# Mutating a minibinder against a cystatin domain-containing protein

The surface this binder covers is a β-sheet face with many hydrophobic side chains, an exposed strand along the sheet's edge, and part of a neighboring helix. It belongs to the target, a cystatin domain-containing protein from Burkholderiaceae. The 64-residue binder pairs its first strand with that edge and lays its first helix across the sheet.

Target sequence: MKRALFALALAAPGVCVAKLPAGLPCPSWPTNIAEVALKNAKIVDIADLDESKTQAQPIAIQQIGKDLYRQVYSITFHSKSGKTFHVITVNNASSEECSMSDVTVYQASKIPE

Starting binder: GIKRFAITPLSPSGGPVDEEKVLKEIEEVKRPIINFARETFGIKEENIEIFVFLSRKDVLEAIN

Folding the sequences together gives this model.
Amino acid sequence: MKRALFALALAAPGVCVAKLPAGLPCPSWPTNIAEVALKNAKIVDIADLDESKTQAQPIAIQQIGKDLYRQVYSITFHSKSGKTFHVITVNNASSEECSMSDVTVYQASKIPE
Amino acid sequence: GIKRFAITPLSPSGGPVDEEKVLKEIEEVKRPIINFARETFGIKEENIEIFVFLSRKDVLEAIN
């Protein structure tokens, strides 16, 4: 068989996340908390964020109990002036509740050389 | 050369940060954080150094 083509049927294994409960991922709550954290830390001015450009992506969901998952999100906020702010959030969720814990918010910034 | 990034906990309520909890949590999610640095900042894993700053002022001083 030509390896280039149906080696690609192989792209399906290992990338499946079908074992997650239906209520996960649930990024809205962590995203809202991250936005509040940025504003309260005075990293962004009031009403400076373009919320239509906010991006949230799960980067890990780790089962830590029977129906308890640690979620890790990468969230990118965009100011109306074109600045970006990178945030990582960590919180616990269940199949029924996204806010099983407080949301830990980390600002991530590249350190210049 | 080596690329570095900072992780700085922010308090949504404005209260103090629990330093022990933060350091333990970062160790538990270290792999996703490394993957984030690769995907978001373009830092190769072999060149990455993660600095955990418990205060944003410390990050700003280190960058400047």

All structures and binding effects here come from computation, and none is measured. Each round mutates the current lead, the best-ranked design so far, beginning with the starting binder.

## Round 1: I2R, R4W, R56N

What affinity change is expected from I2R, R4W and R56N?

None to speak of, so the current lead stays. Binder Trp4 keeps arginine's backbone hydrogen bond and packing with target Ile111, while position 2 still only grazes target Glu113. Binder Asn56 gives up contact with target Ile43, which suggests that this contact is dispensable.

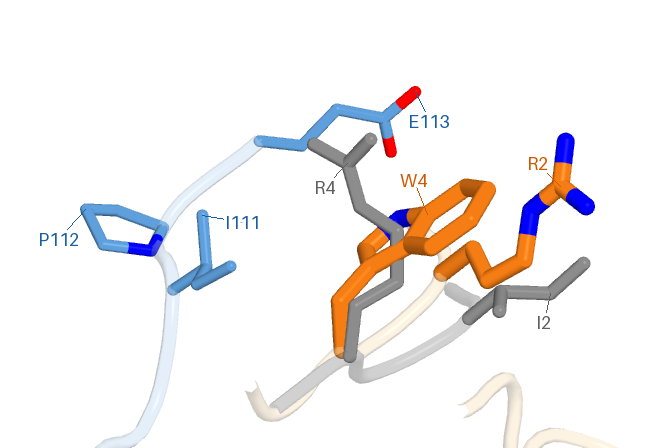
R4W and I2R, with old side chains in gray, new ones in orange, and target Ile111, Pro112 and Glu113 in blue. Here and below, any dashes link polar atoms that lie close in one sampled model; some don't hold up in repeat predictions, and the text doesn't count them.

## Round 2: K3Q, R4Q, E28Q

What's the binding verdict on K3Q, R4Q and E28Q?

Indifferent: no real change is predicted, and none is kept. Neutral glutamines remove the salt bridges from binder Lys3 to target Glu113 and from binder Glu28 to target Arg70, while binder Gln4 still holds target Ile111. Those charge pairs seem to add little, perhaps because water competes for them.

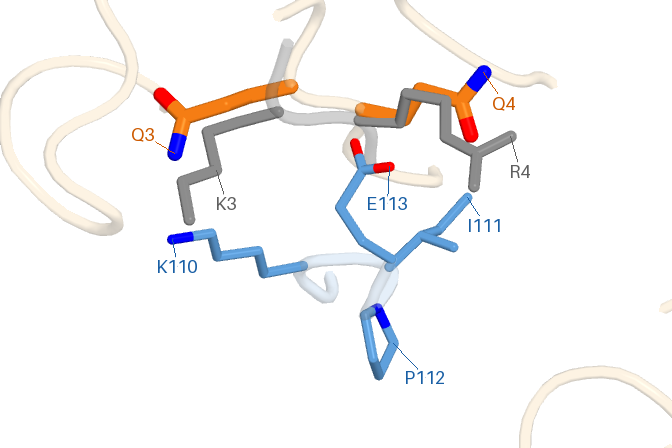
R4Q and K3Q beside target Lys110, Ile111 and Glu113.

## Round 3: A6T, V29M, F36E

Will the target be bound less tightly after A6T, V29M and F36E?

Yes, less tightly in the prediction, so the variant is dropped. Binder Phe36 rests against target Ser74, His86, Ile88 and Ala108, whereas glutamate offers only a hydrogen bond to the serine. Binder Thr6 adds hydrogen bonds to target Ser109, and binder Met29 stays on target Val72. Putting a charge on a partly hydrophobic patch is a plausible cost, though it is not tested alone.

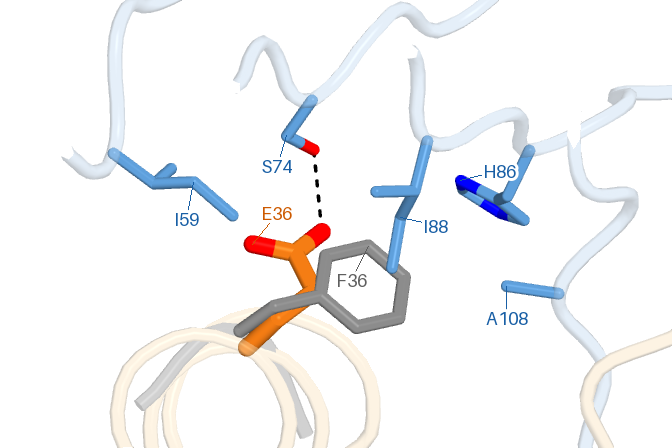
F36E among target Ser74, His86, Ile88 and Ala108.

## Round 4: T8L, R56K

Would the binder bind better or worse after T8L and R56K?

Neither: predicted binding is similar, and the current lead stands. Binder position 8 pairs with target Gln107 through its backbone, which leucine does as threonine does. Binder Lys56 stays against target Ile43 and adds a hydrogen bond to the backbone of target Lys42, without evident benefit.

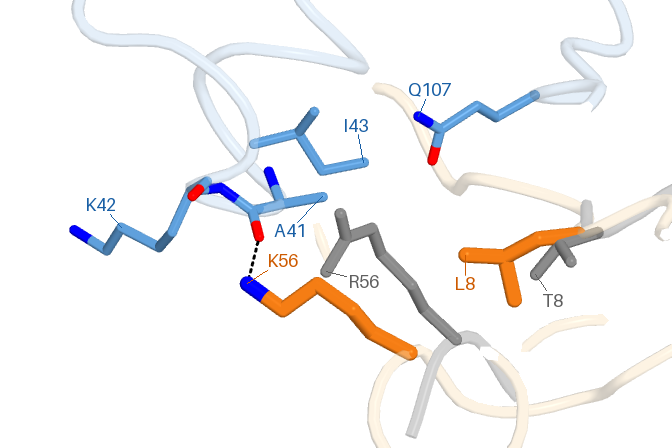
T8L and R56K with target Lys42, Ile43 and Gln107.

## Round 5: R4W, P12F

Do R4W and P12F disrupt the binder's association with the target?

Yes, the modelled association weakens, and neither is kept. Binder Pro12 nestles against target Ile33 and Ala37, with a backbone hydrogen bond to target Asn40; phenylalanine merely brushes that asparagine. Binder Trp4 also loses its hold on target Ile111. Since R4W is tolerated in round 1, losing the loop's rigid proline, alone or in combination, may be the trouble.

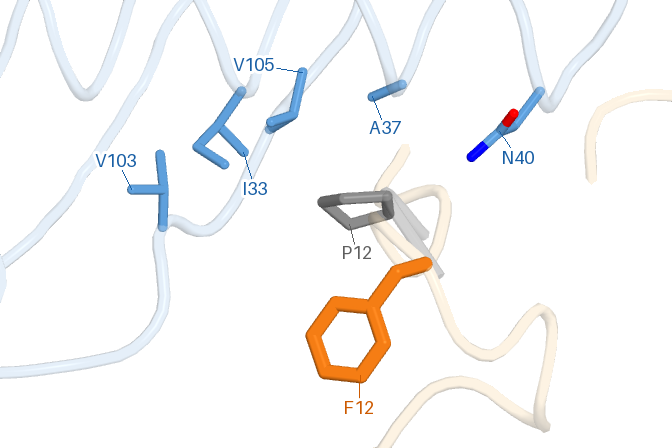
P12F near target Ile33, Ala37 and Asn40.

## Round 6: G1K, T8N, E28R

Is it true that G1K, T8N and E28R would leave binding unaffected?

Yes, it is computed to be essentially unaffected, so the current lead remains. Binder Arg28 replaces a salt bridge with a like charge beside target Arg70, again suggesting that this pairing matters little. Binder Asn8 preserves the backbone bond to target Gln107, and binder Lys1 hardly reaches target Glu113.

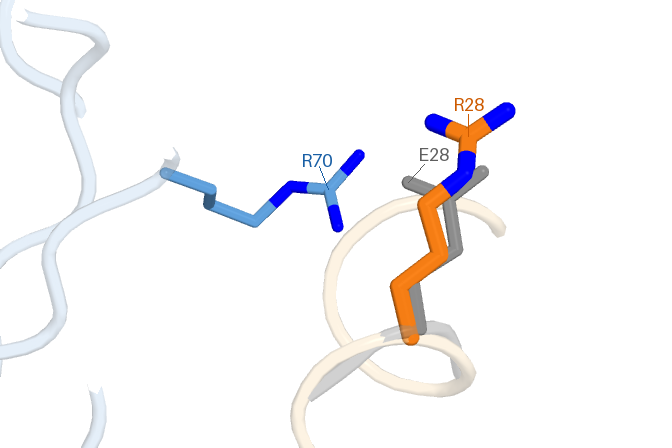
E28R next to target Arg70.

## Round 7: K3H, I7L, V29I

How is affinity expected to change with K3H, I7L and V29I?

Hardly at all, and the mutations are set aside. Binder Leu7 keeps target Tyr106 and also reaches target Ala108, while binder Ile29 stays on target Val72, as suits swaps between similar hydrophobic residues. Binder His3 forgoes the salt bridge to target Glu113, echoing round 2.

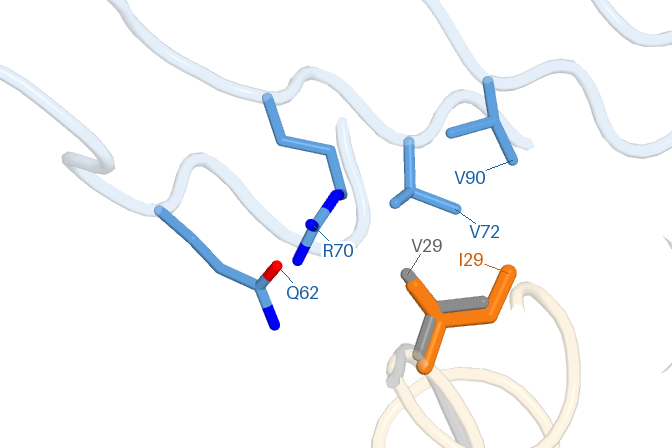
V29I with target Arg70, Val72 and Val90.

## Round 8: R4V, P12K

What's the verdict on binding for R4V and P12K?

Unfavorable: weaker binding is predicted, and the current lead stays. Binder Lys12 abandons proline's contacts with the target helix and only skims target Asp102. Binder Val4 loses both backbone pairing and packing with target Ile111. As in round 5, contacts loosen at both ends of the binder's strand, and the two mutations cannot be separated.

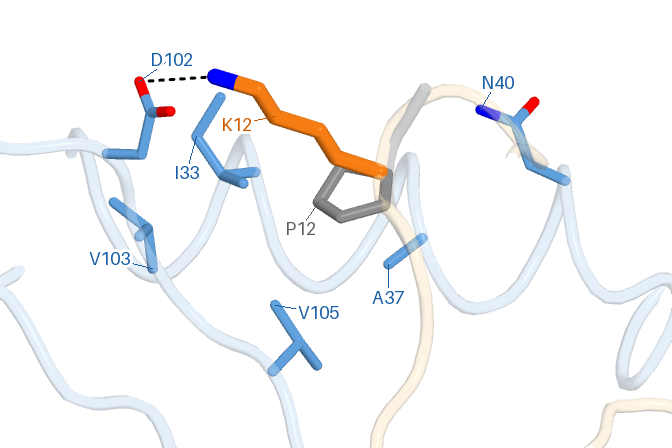
P12K with target Ile33, Ala37, Asn40 and Asp102.

## Round 9: T8L, I26A

Will the target be held less tightly after T8L and I26A?

No, far more tightly by prediction, and this variant becomes the current lead. Binder Ala26 still touches target Tyr106, which now hydrogen bonds to the backbone of binder residues 22 and 26 and no longer contacts binder Glu25. Binder Leu8 retains the backbone bond to target Gln107.

A smaller side chain at 26 plausibly lets the tyrosine settle against the binder's helix. The neutral showing of T8L in round 4 fits that reading, although the two mutations may cooperate.

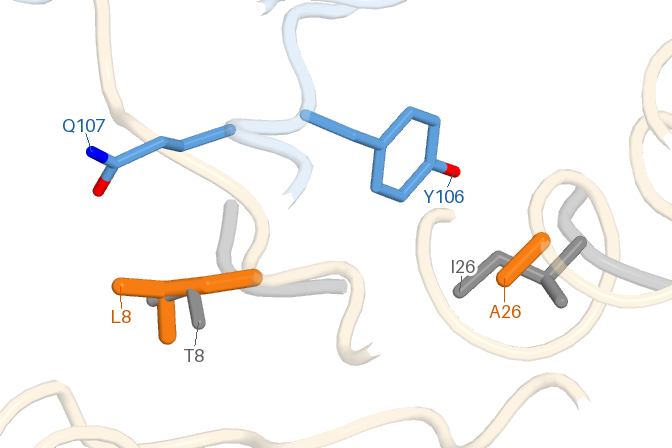
T8L and I26A beside target Tyr106 and Gln107.

## Round 10: R38K, E39K

Would binding be better or worse after R38K and E39K?

Neither; it is expected to be similar, and the current lead is unchanged. Binder position 38 makes no lasting target contact with either side chain, and position 39 loses only a glancing touch on target Pro13. There appears to be little interface here to alter.

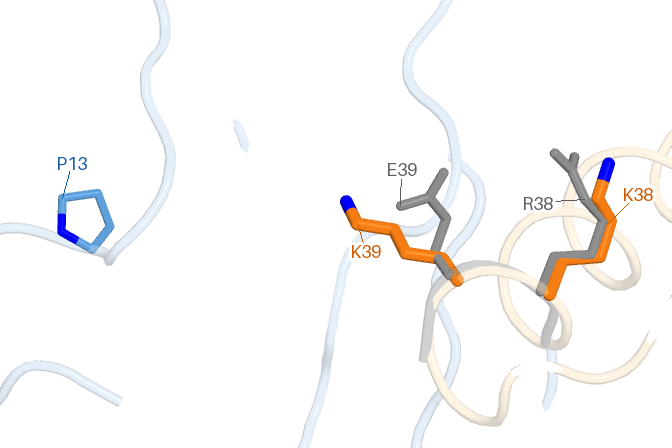
E39K and R38K with target Pro13.

## Round 11: E25I, P32A, V59F

Do E25I, P32A and V59F disrupt association with the target?

No, predicted association improves, and all three join the current lead. Binder Glu25 offers a hydrogen bond to target Thr104, whereas isoleucine lies against target Val90, Thr104 and Tyr106, a largely nonpolar patch. Binder Ala32 keeps target Ile59 and trades target Ala60 for Val72. Binder Phe59 leans on target Gln107, where valine only grazes target Ser109.

Fuller packing and the removal of a proline from a helix could both help, but their shares are unknown.

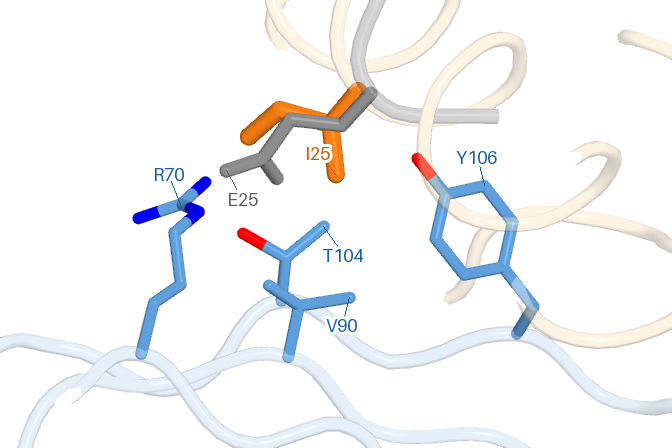
E25I among target Val90, Thr104 and Tyr106.

## Round 12: K3R, R4S, I25K

Is it true that K3R, R4S and I25K would make no difference to binding?

No, computed binding drops, so they are discarded. Binder Lys25 still reaches target Val90 and Thr104 but loses target Tyr106, and binder Val29 parts from target Ile88 and Tyr106. Binder Ser4 maintains the contacts with target Ile111, whose backbone gains a hydrogen bond from binder Arg3. A charge in the nonpolar patch is a reasonable, though unisolated, explanation.

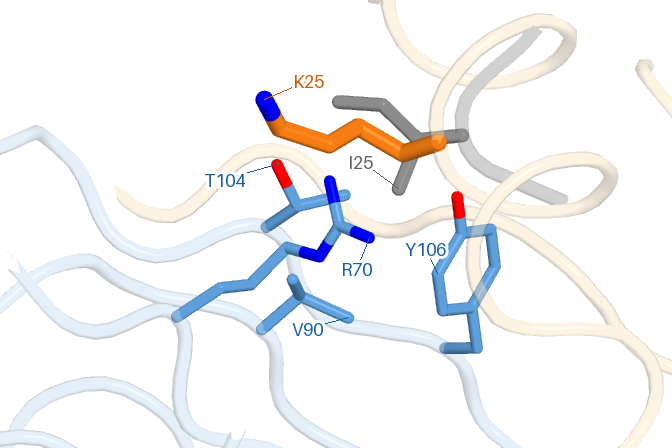
I25K with target Arg70, Val90, Thr104 and Tyr106.

## Round 13: P9T, A32I, F36Y

What is the expected affinity change for the P9T, A32I and F36Y variant?

A decrease, so the current lead holds. Binder Thr9 stays on target Tyr106, and binder Ile32 adds target Ala60. Binder Tyr36 keeps target Ile59 but leaves target Gln57 for the target's Leu8. Meanwhile binder Val29 loses target Ile88 and Tyr106. Extra bulk may displace the helix, though losing the proline could also contribute.

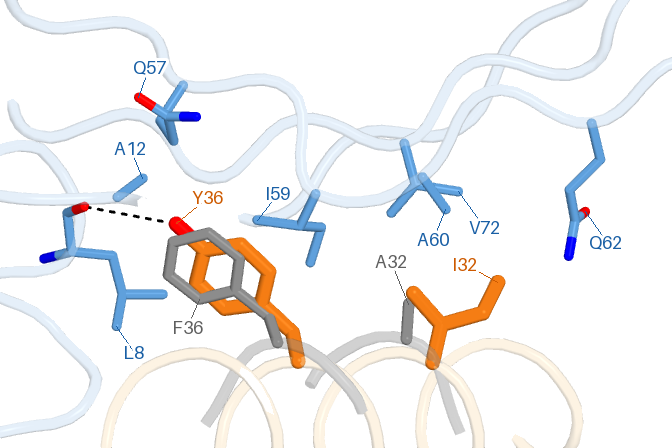
F36Y and A32I near target Leu8, Gln57, Ile59, Ala60 and Val72.

## Round 14: R4G, P9M

What's the binding verdict on R4G and P9M?

Strongly unfavorable: much weaker binding is predicted, and both are dropped. Binder Gly4 keeps the backbone bond to target Ile111 but has no side chain to lay against it. Binder Met9 touches target Tyr106 as proline does, although binder Val29 loses that tyrosine. Both mutations add backbone freedom, which may make the paired strand costlier to order.

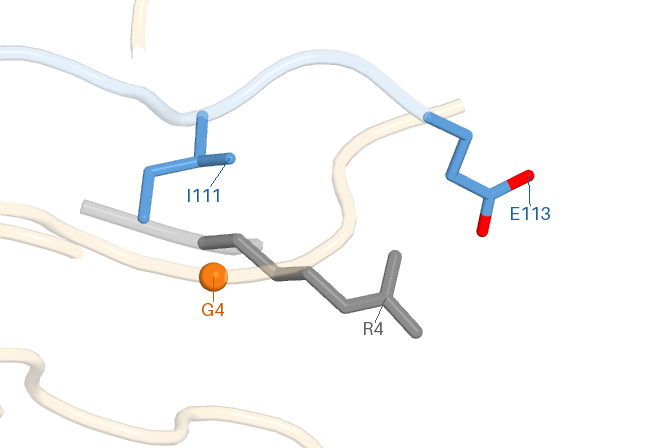
R4G beside target Ile111 and Glu113.

## Round 15: R4G, G14Y

Will the target be bound less tightly after R4G and G14Y?

Yes, far less tightly as modelled, and the current lead stays. Binder Gly4 again loses packing against target Ile111, while binder Tyr14 makes fuller contact with target Asn40 than glycine does. Two large drops now share R4G, which points to glycine, a poor strand former, although it is never tried alone.

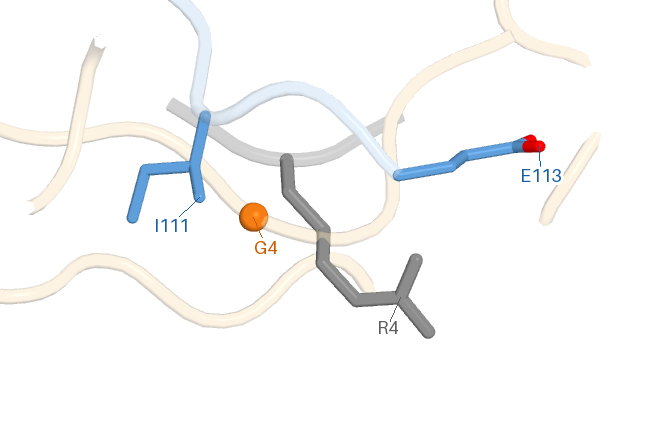
R4G with target Ile111 and Glu113.

## Round 16: F5W, I25V, F59W

Would the binder bind better or worse after F5W, I25V and F59W?

Neither, according to the prediction, so none is carried forward. Binder Val25 preserves isoleucine's contacts with target Val90, Thr104 and Tyr106, suggesting that either branched hydrophobic residue serves. Both binder tryptophans spread onto target Ser109, but the added contact brings no evident gain.

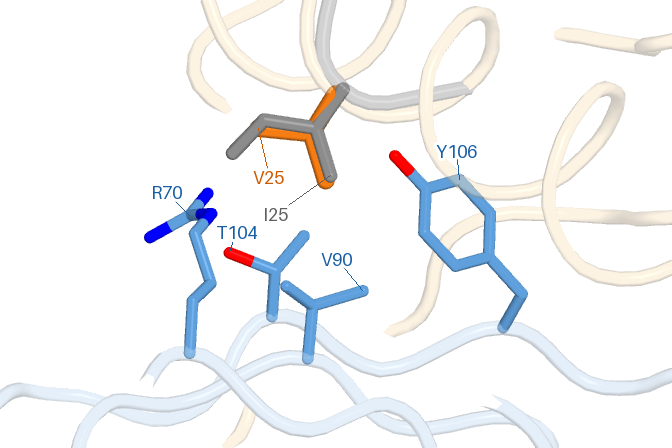
I25V among target Val90, Thr104 and Tyr106.

## Round 17: L8W, V22Y, I63Y

Do L8W, V22Y and I63Y disrupt the binder's association with the target?

No, modelled association is about the same, and the current lead is retained. Binder Trp8 adds packing against target Gln107 and Ser109, binder Tyr22 covers target Thr104 and Tyr106, and binder position 63 shifts from target Ser109 to Ile111. Losses may offset these gains: binder Pro9 leaves target Tyr106, and binder Leu10 leaves target Ile43.

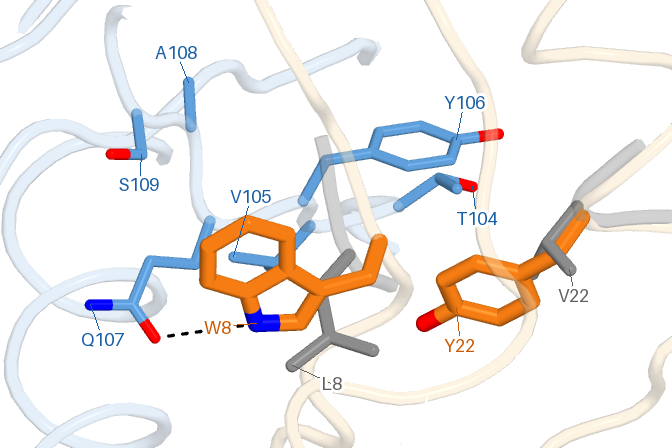
L8W and V22Y along the target strand from Thr104 to Ser109.

## The design with T8L, E25I, I26A, P32A and V59F

The best design overall comes from round 11 and includes the mutations of round 9. It is predicted to bind far better than the start, with a confidently modelled interface.

Final binder: GIKRFAILPLSPSGGPVDEEKVLKIAEEVKRAIINFARETFGIKEENIEIFVFLSRKDFLEAIN

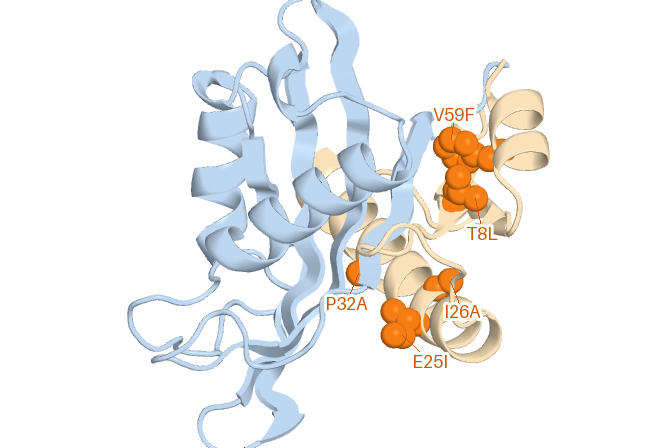
The whole final complex, with the target in pale blue, the binder in pale orange, and side chains that differ from the start as orange spheres.

## What this target wants from a binder

The predictions favor a strand whose backbone pairs binder positions 4, 6, 8 and 10 with target Ile111, Ser109, Gln107 and Val105. Position 8 accepts varied side chains, while position 4 appears to need one that rests on target Ile111, as arginine does. Binder Leu10 and Pro12 supply nonpolar contact with the target helix.

On the binder's helix, the favored arrangement surrounds target Tyr106 with a small alanine at 26, isoleucine or valine at 25, and valine at 29. Alanine at 32 and phenylalanine at 36 cover target Ile59.

Lower-ranked variants, all with several mutations, argue against glycine at binder position 4, replacing binder Pro12, lysine at 25, glutamate at 36, and added bulk at 32 and 36 together. Peripheral salt bridges and larger aromatics at binder positions 5, 8, 22 and 63 make little predicted difference.